# Nanobody mutations at the surface of a GatB domain protein

The target is a transamidase GatB domain protein from the Terrabacteria group: MGTLDDRLTTELKEAMRAGDTTRRDVIRFLRANFKNAQIARVQAPDEGWGDGDRQVERSADRDRPLDDAEELAVVQRQIKQRQDAIEQFERAGRTDLVERERAQLAILQSYLPAGLSVEEIDALVREVIAATGASGPRDMKTVMPLLIERAAGRADSRSLSEAARRLLAGG

The starting binder is a nanobody of 116 residues: QVQLVESGGGLVQPRGSLRLSCAASGFTSSIYSVSWYRQAPGKEREMVSTIFRLINETNYSDSVKGRFTISRDNAKNTVYLHMNSLKPEDTAVYYCNARTFSGEPWGQGTQVTVSS

The site has a helical part and a loop part. A target helix presents Leu72 and Ala73, then a polar, charged stretch from Gln76 to Arg91. The binder meets it mainly with CDR2, its second binding loop. CDR1 and CDR3 lie against the target's loops at Leu112 to Gly115 and Gly153 to Asp156, and CDR3 also reaches target Gln109.

Residues are numbered sequentially along each chain, not by an antibody scheme. All structures and changes in binding here are computed predictions, not laboratory measurements. Each variant is made from the best design so far, called the parent.

1. Is predicted binding gained or reduced with Leu54→Gln and Phe101→Lys? Neither; it is about unchanged, and the parent stays. In the parent, Leu54 of CDR2 rests on target Leu72, Ala73 and Gln76, while Phe101 of CDR3 lies against target Pro113, Gly153 and Arg154. The variant docks differently, with Gln54 against target Gln43, Ala44 and Glu47, and Lys101 grazing target Asp46. The tie therefore says little about how these polar side chains would suit the original site.

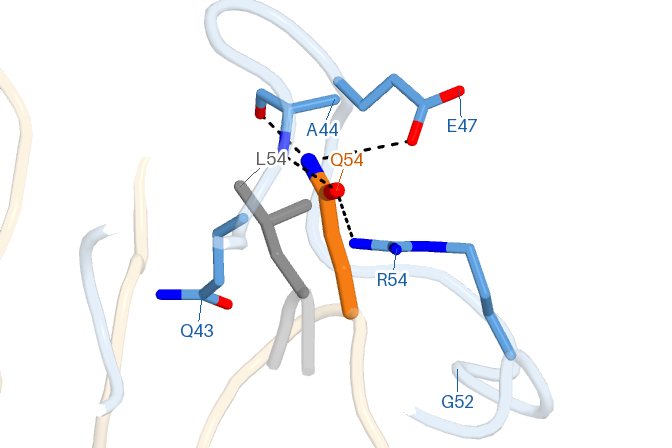
Leu54→Gln with the parent laid onto the new pose, showing the old side chain in gray, the new one in orange and target residues, including Gln43, Ala44 and Glu47, in blue. Throughout, dashed lines are the polar contacts of just the one model drawn; the description keeps to bonds found in a majority of the models.

2. Does the Arg99→Tyr variant improve predicted binding to the target? No, it is a regression. Arg99 in CDR3 lies against target Gln109 and Leu112, whereas the tyrosine variant cannot be placed reliably on the target. A rigid ring may fit poorly where a flexible chain lay, and Arg99 is kept.

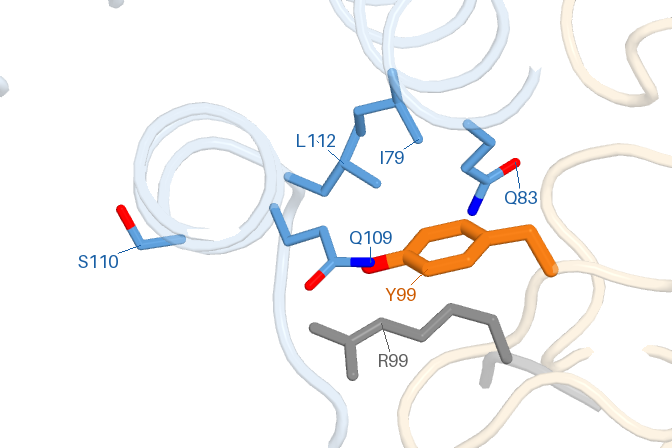
Arg99→Tyr, with target Ile79, Gln83, Gln109 and Leu112.

3. After Glu57→Arg, how well is the binder expected to bind? Probably less well than before. Glu57 in CDR2 forms salt bridges with target Arg77 and Lys80, and with arginine no dependable pose emerges. The likely cause is that a positive charge replaces the negative one beside two positive target residues. Glu57 stays.

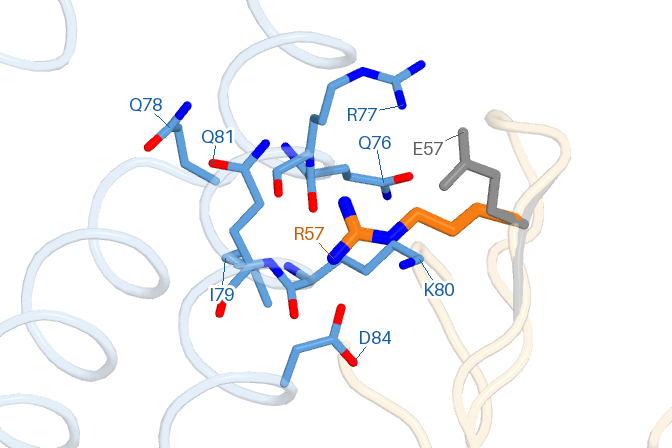
Glu57→Arg laid onto the parent's pose, with target Arg77, Lys80 and their neighbours.

4. Where does the Phe52→Tyr variant stand relative to the parent in predicted binding? Far ahead, and it becomes the parent. Phe52 in CDR2 sits against target Gln76, Lys80 and Gln83. Tyrosine keeps that packing and adds a hydrogen bond to Gln83, so its hydroxyl probably suits this polar stretch of helix. Elsewhere, binder Phe101 gains contact with target Ala114, while binder Asn59 loses its hydrogen bonds to Gln83 and the Lys80 backbone.

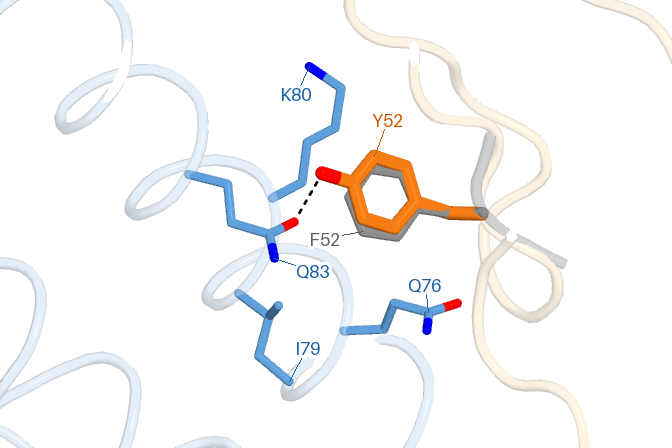
Phe52→Tyr, with target Gln76, Ile79, Lys80 and Gln83.

5. Does the Tyr52→Val variant show enhanced predicted affinity over the parent? No, it is greatly diminished, and Tyr52 stays. The modelled complex becomes uncertain. Valine has no hydroxyl to offer target Gln83, and it is probably too short to cover target Gln76 and Lys80 as the ring does.

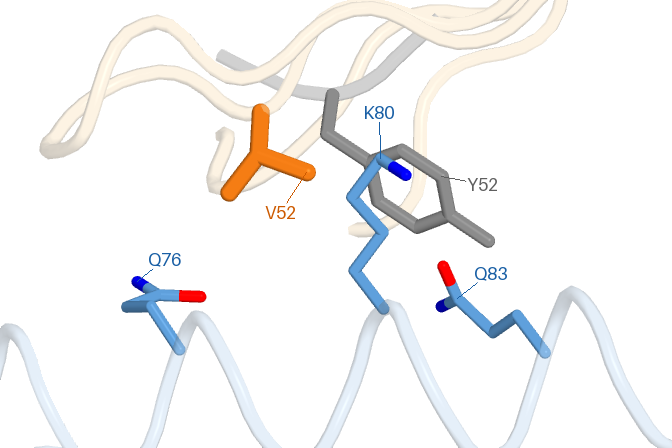
Tyr52→Val, with target Gln76, Lys80 and Gln83.

6. Is modelled binding gained or reduced with Glu57→Gln? It is sharply reduced, so the mutation is dropped. Glutamine is close to glutamate in size but cannot form the salt bridges to target Arg77 and Lys80, and the variant has no reliable pose. Together with the arginine result, this suggests that the negative charge itself matters at binder position 57.

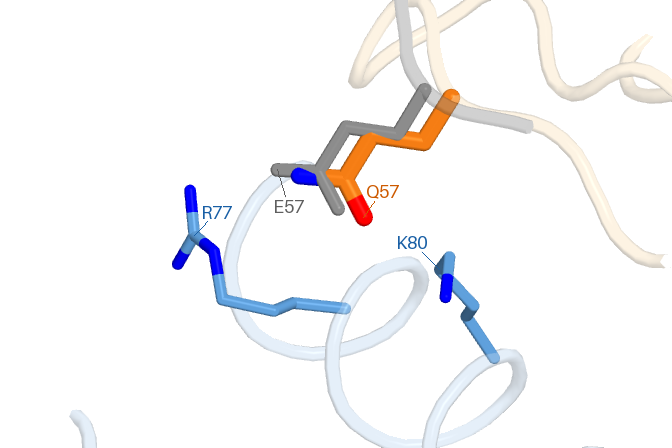
Glu57→Gln, with target Arg77 and Lys80.

7. Does the Tyr32→Trp variant represent an improvement in predicted binding? Yes, and it is the new parent. In this CDR1 position, both rings lie against target Leu112 and Pro113 and hydrogen-bond to the Pro113 backbone, while the binder's backbone bonds to target Gln76. These unchanged contacts do not explain the gain, though the larger ring may cover the nonpolar patch more fully. Nearby, binder Leu54 picks up contact with target Ala73, binder Asn59 regains its bond to the target's Lys80 backbone, and binder Tyr52 loses its packing against target Gln83.

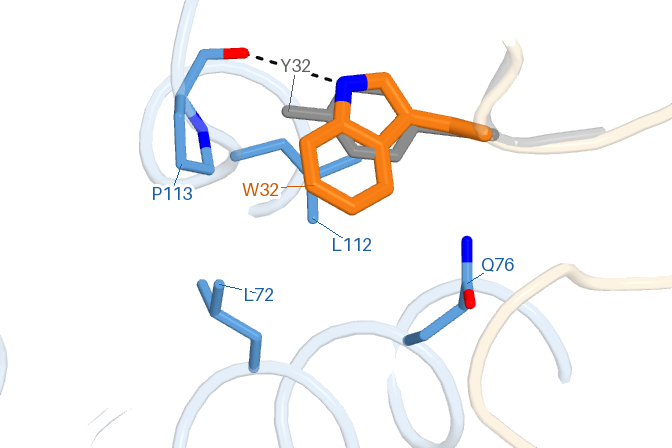
Tyr32→Trp, with target Leu72, Gln76, Leu112 and Pro113.

8. After Ile55→Gln and Asn59→Asp, how well is the binder expected to bind? Probably far less well, and neither mutation is kept. In the parent's CDR2, Ile55 nestles against target Ala73, Gln76, Arg77 and Lys80, while Asn59 bonds to the Lys80 backbone and touches target Asp84. The variant's placement is uncertain. Glutamine may weaken the nonpolar packing and aspartate may repel Asp84, but the two effects cannot be separated here.

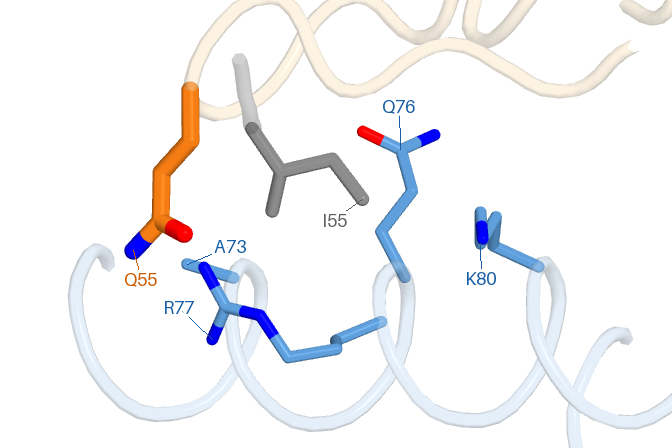
Ile55→Gln laid onto the parent's pose, with target Ala73, Gln76, Arg77 and Lys80.

9. Where does Arg99→Asn leave predicted binding relative to the parent? Behind it, so Arg99 remains. Arginine rests against target Gln109, whereas the shorter asparagine only brushes Gln109 and Leu112. Binder Tyr52 recovers its packing on target Gln83, without making up the difference. Since tyrosine also does worse at position 99, this spot may need both reach and flexibility, or perhaps the positive charge.

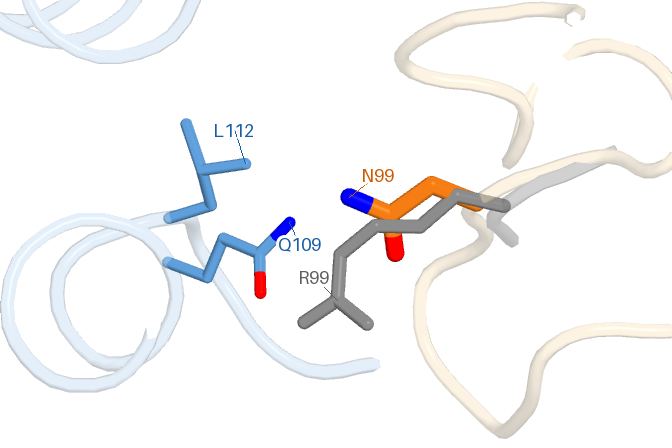
Arg99→Asn, with target Gln109 and Leu112.

10. Does the Ile55→Asp variant show enhanced computed affinity over the parent? No, it is much diminished, and the parent stands. Isoleucine lies across target Ala73, Gln76, Arg77 and Lys80, while aspartate yields no trustworthy pose. An acid might seem a good partner for Arg77 and Lys80, but those side chains also have long hydrocarbon stems, and position 55 probably serves to pack against them.

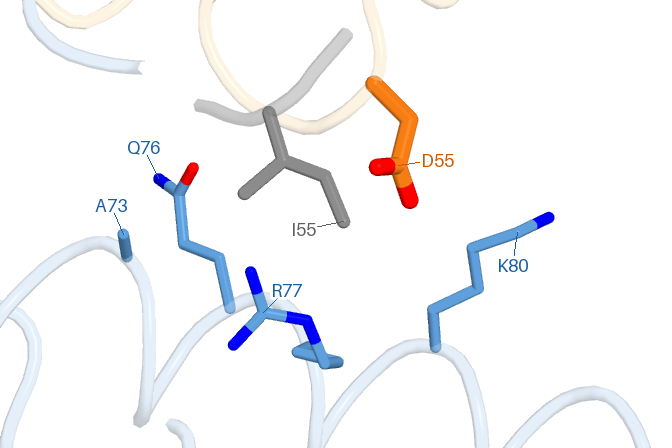
Ile55→Asp, with target Ala73, Gln76, Arg77 and Lys80.

11. Is predicted binding gained or reduced with Phe27→Leu and Leu54→Asp? It is greatly reduced, and both are discarded. Phe27 in CDR1 lies along target Arg154, Ala155 and Asp156, and binder Leu54 covers target Leu72 and Ala73. The variant finds no convincing position. A charge beside those two nonpolar residues could be costly, as could losing the flat ring on the loop, but neither mutation is tested alone.

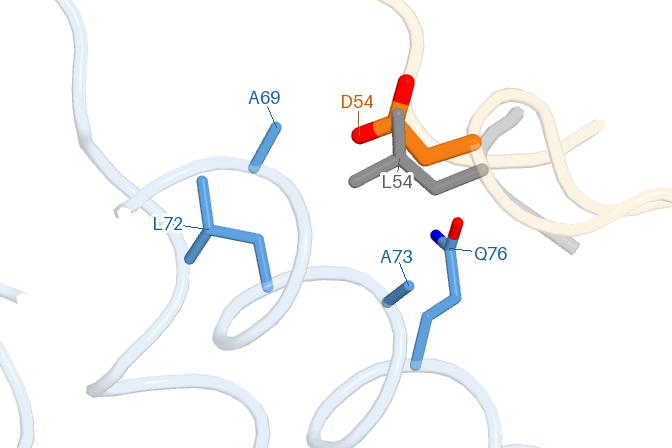
Leu54→Asp laid onto the parent's pose, with target Ala69, Leu72, Ala73 and Gln76.

12. Does the Tyr52→Lys variant improve modelled binding? No, it is a large regression, and Tyr52 is retained. Tyrosine packs against target Gln76 and Lys80 and hydrogen-bonds to target Gln83, whereas lysine leaves the pose in doubt. Repulsion from Lys80 may contribute, but neutral valine also fares badly, which points to loss of the ring and its hydroxyl as the shared cause.

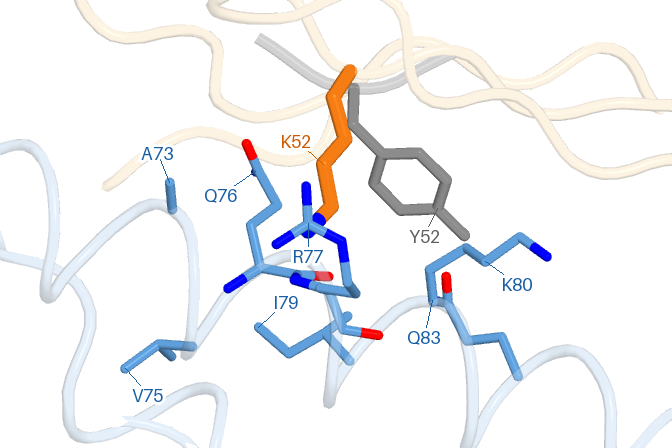
Tyr52→Lys laid onto the parent's pose, with target Gln76, Lys80, Gln83 and their neighbours.

13. After Thr50→Lys and Phe101→Ser, how well is the binder predicted to bind? Probably much less well, so the parent is unchanged. Thr50 in CDR2 only grazes target Gln83, and lysine makes similarly faint contact with target Ile79 and Gln109. Binder Ser101 hydrogen-bonds to the target backbone at Pro113 and Gly115 but lacks phenylalanine's packing on Ala114, Gly115 and Arg154. The pose shifts, and binder Tyr52 loses its bond to Gln83. The new bonds apparently do not repay these losses, though either mutation could be responsible.

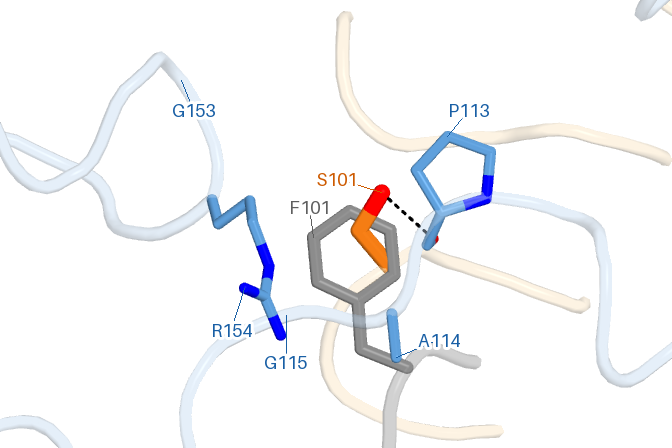
Phe101→Ser, with target Pro113, Ala114, Gly115, Gly153 and Arg154.

14. Where does the Asn59→Tyr variant stand against the parent in predicted binding? About level, and it is not carried forward. Tyrosine gives up the bond to the target's Lys80 backbone, keeps contact with Asp84, and adds packing on Gln83 and a hydrogen bond to Glu87. Binder Trp32 and Asp62 gain contacts with target Leu72 and Glu87 respectively, while binder Ile55 loses touch with Lys80. The gains and losses may simply cancel.

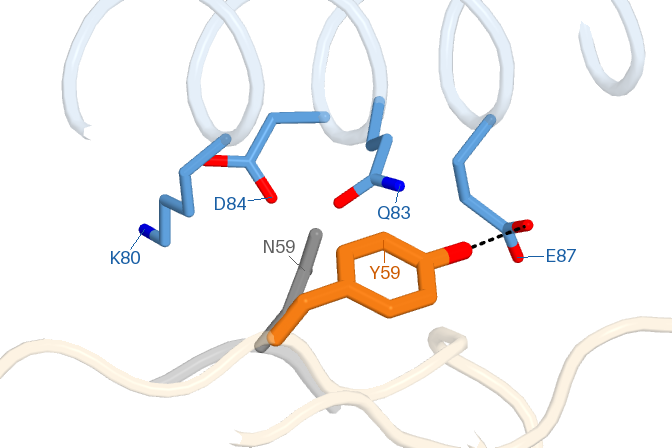
Asn59→Tyr, with target Lys80, Gln83, Asp84 and Glu87.

15. Does the Ile55→Ala variant show enhanced predicted affinity over the parent? No, it is severely diminished, and Ile55 stays. No reliable complex is modelled. Alanine adds no charge or polarity but removes most of the side chain that meets target Ala73, Gln76, Arg77 and Lys80. Taken with the aspartate and glutamine variants, this suggests that the position needs nonpolar bulk.

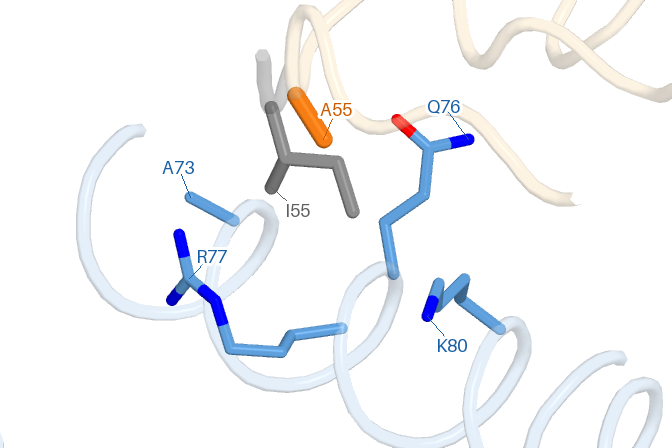
Ile55→Ala laid onto the parent's pose, with target Ala73, Gln76, Arg77 and Lys80.

16. Is computed binding gained or reduced with Leu54→Met and Asn59→Arg? It is gained, and both mutations are kept. Met54 preserves leucine's packing on target Leu72 and Ala73 and its backbone bond to Gln76, and extends the packing to Ala69 and Gln76. Arg59 lies along target Lys80, Gln83 and Asp84, bonds to the backbone of Gln83 instead of Lys80, and forms salt bridges with Asp84 and Glu87. Binder Ser29 also gains a bond to the target's Gly153 backbone, and binder Trp32 reaches Leu72. Wider packing and matched charges are both plausible causes, and neither mutation can take the credit alone.

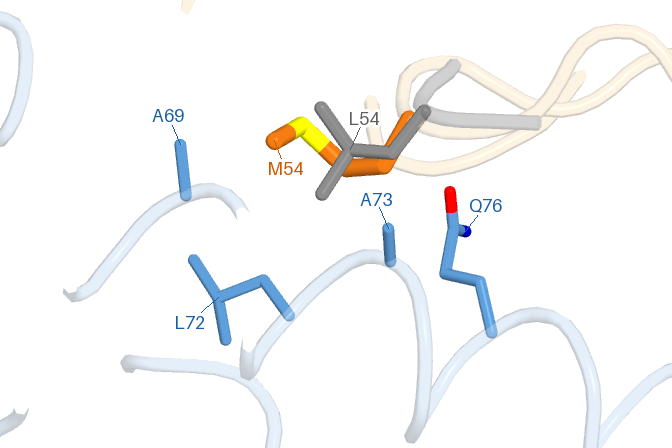
Leu54→Met, with target Ala69, Leu72, Ala73 and Gln76.

The best design overall carries Tyr32→Trp, Phe52→Tyr, Leu54→Met and Asn59→Arg. It is predicted to bind far better than the starting binder, and its interface is modelled with confidence.

Its sequence is: QVQLVESGGGLVQPRGSLRLSCAASGFTSSIWSVSWYRQAPGKEREMVSTIYRMINETRYSDSVKGRFTISRDNAKNTVYLHMNSLKPEDTAVYYCNARTFSGEPWGQGTQVTVSS

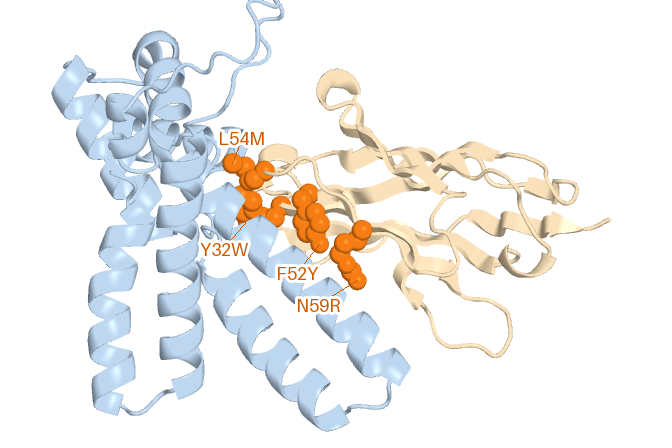
The whole final complex, with the target in pale blue, the binder in pale orange and the side chains that differ from the start as orange spheres.

Against this target, the predictions favor a CDR2 that follows the changing chemistry of the helix. The clearest preferences are tyrosine at 52, whose ring packs while its hydroxyl can reach target Gln83, a bulky nonpolar residue such as isoleucine at 55, and a negative charge at 57 facing target Arg77 and Lys80. Methionine at 54, on the nonpolar patch around target Leu72, and arginine at 59, beside target Asp84 and Glu87, are favored as a pair.

Away from that helix, the predictions favor tryptophan at 32 over target Leu112 and Pro113, and the long side chain of arginine at 99 against target Gln109. Binder Phe27 and Phe101 cover the target's loops and seem worth keeping, although each is only changed alongside another mutation. The changes to avoid are removing the ring at 52, shrinking or charging 55, neutralizing or reversing the charge at 57, and putting asparagine or tyrosine at 99. Acids at 54 and 59 are also suspect, on the weaker evidence of double mutations.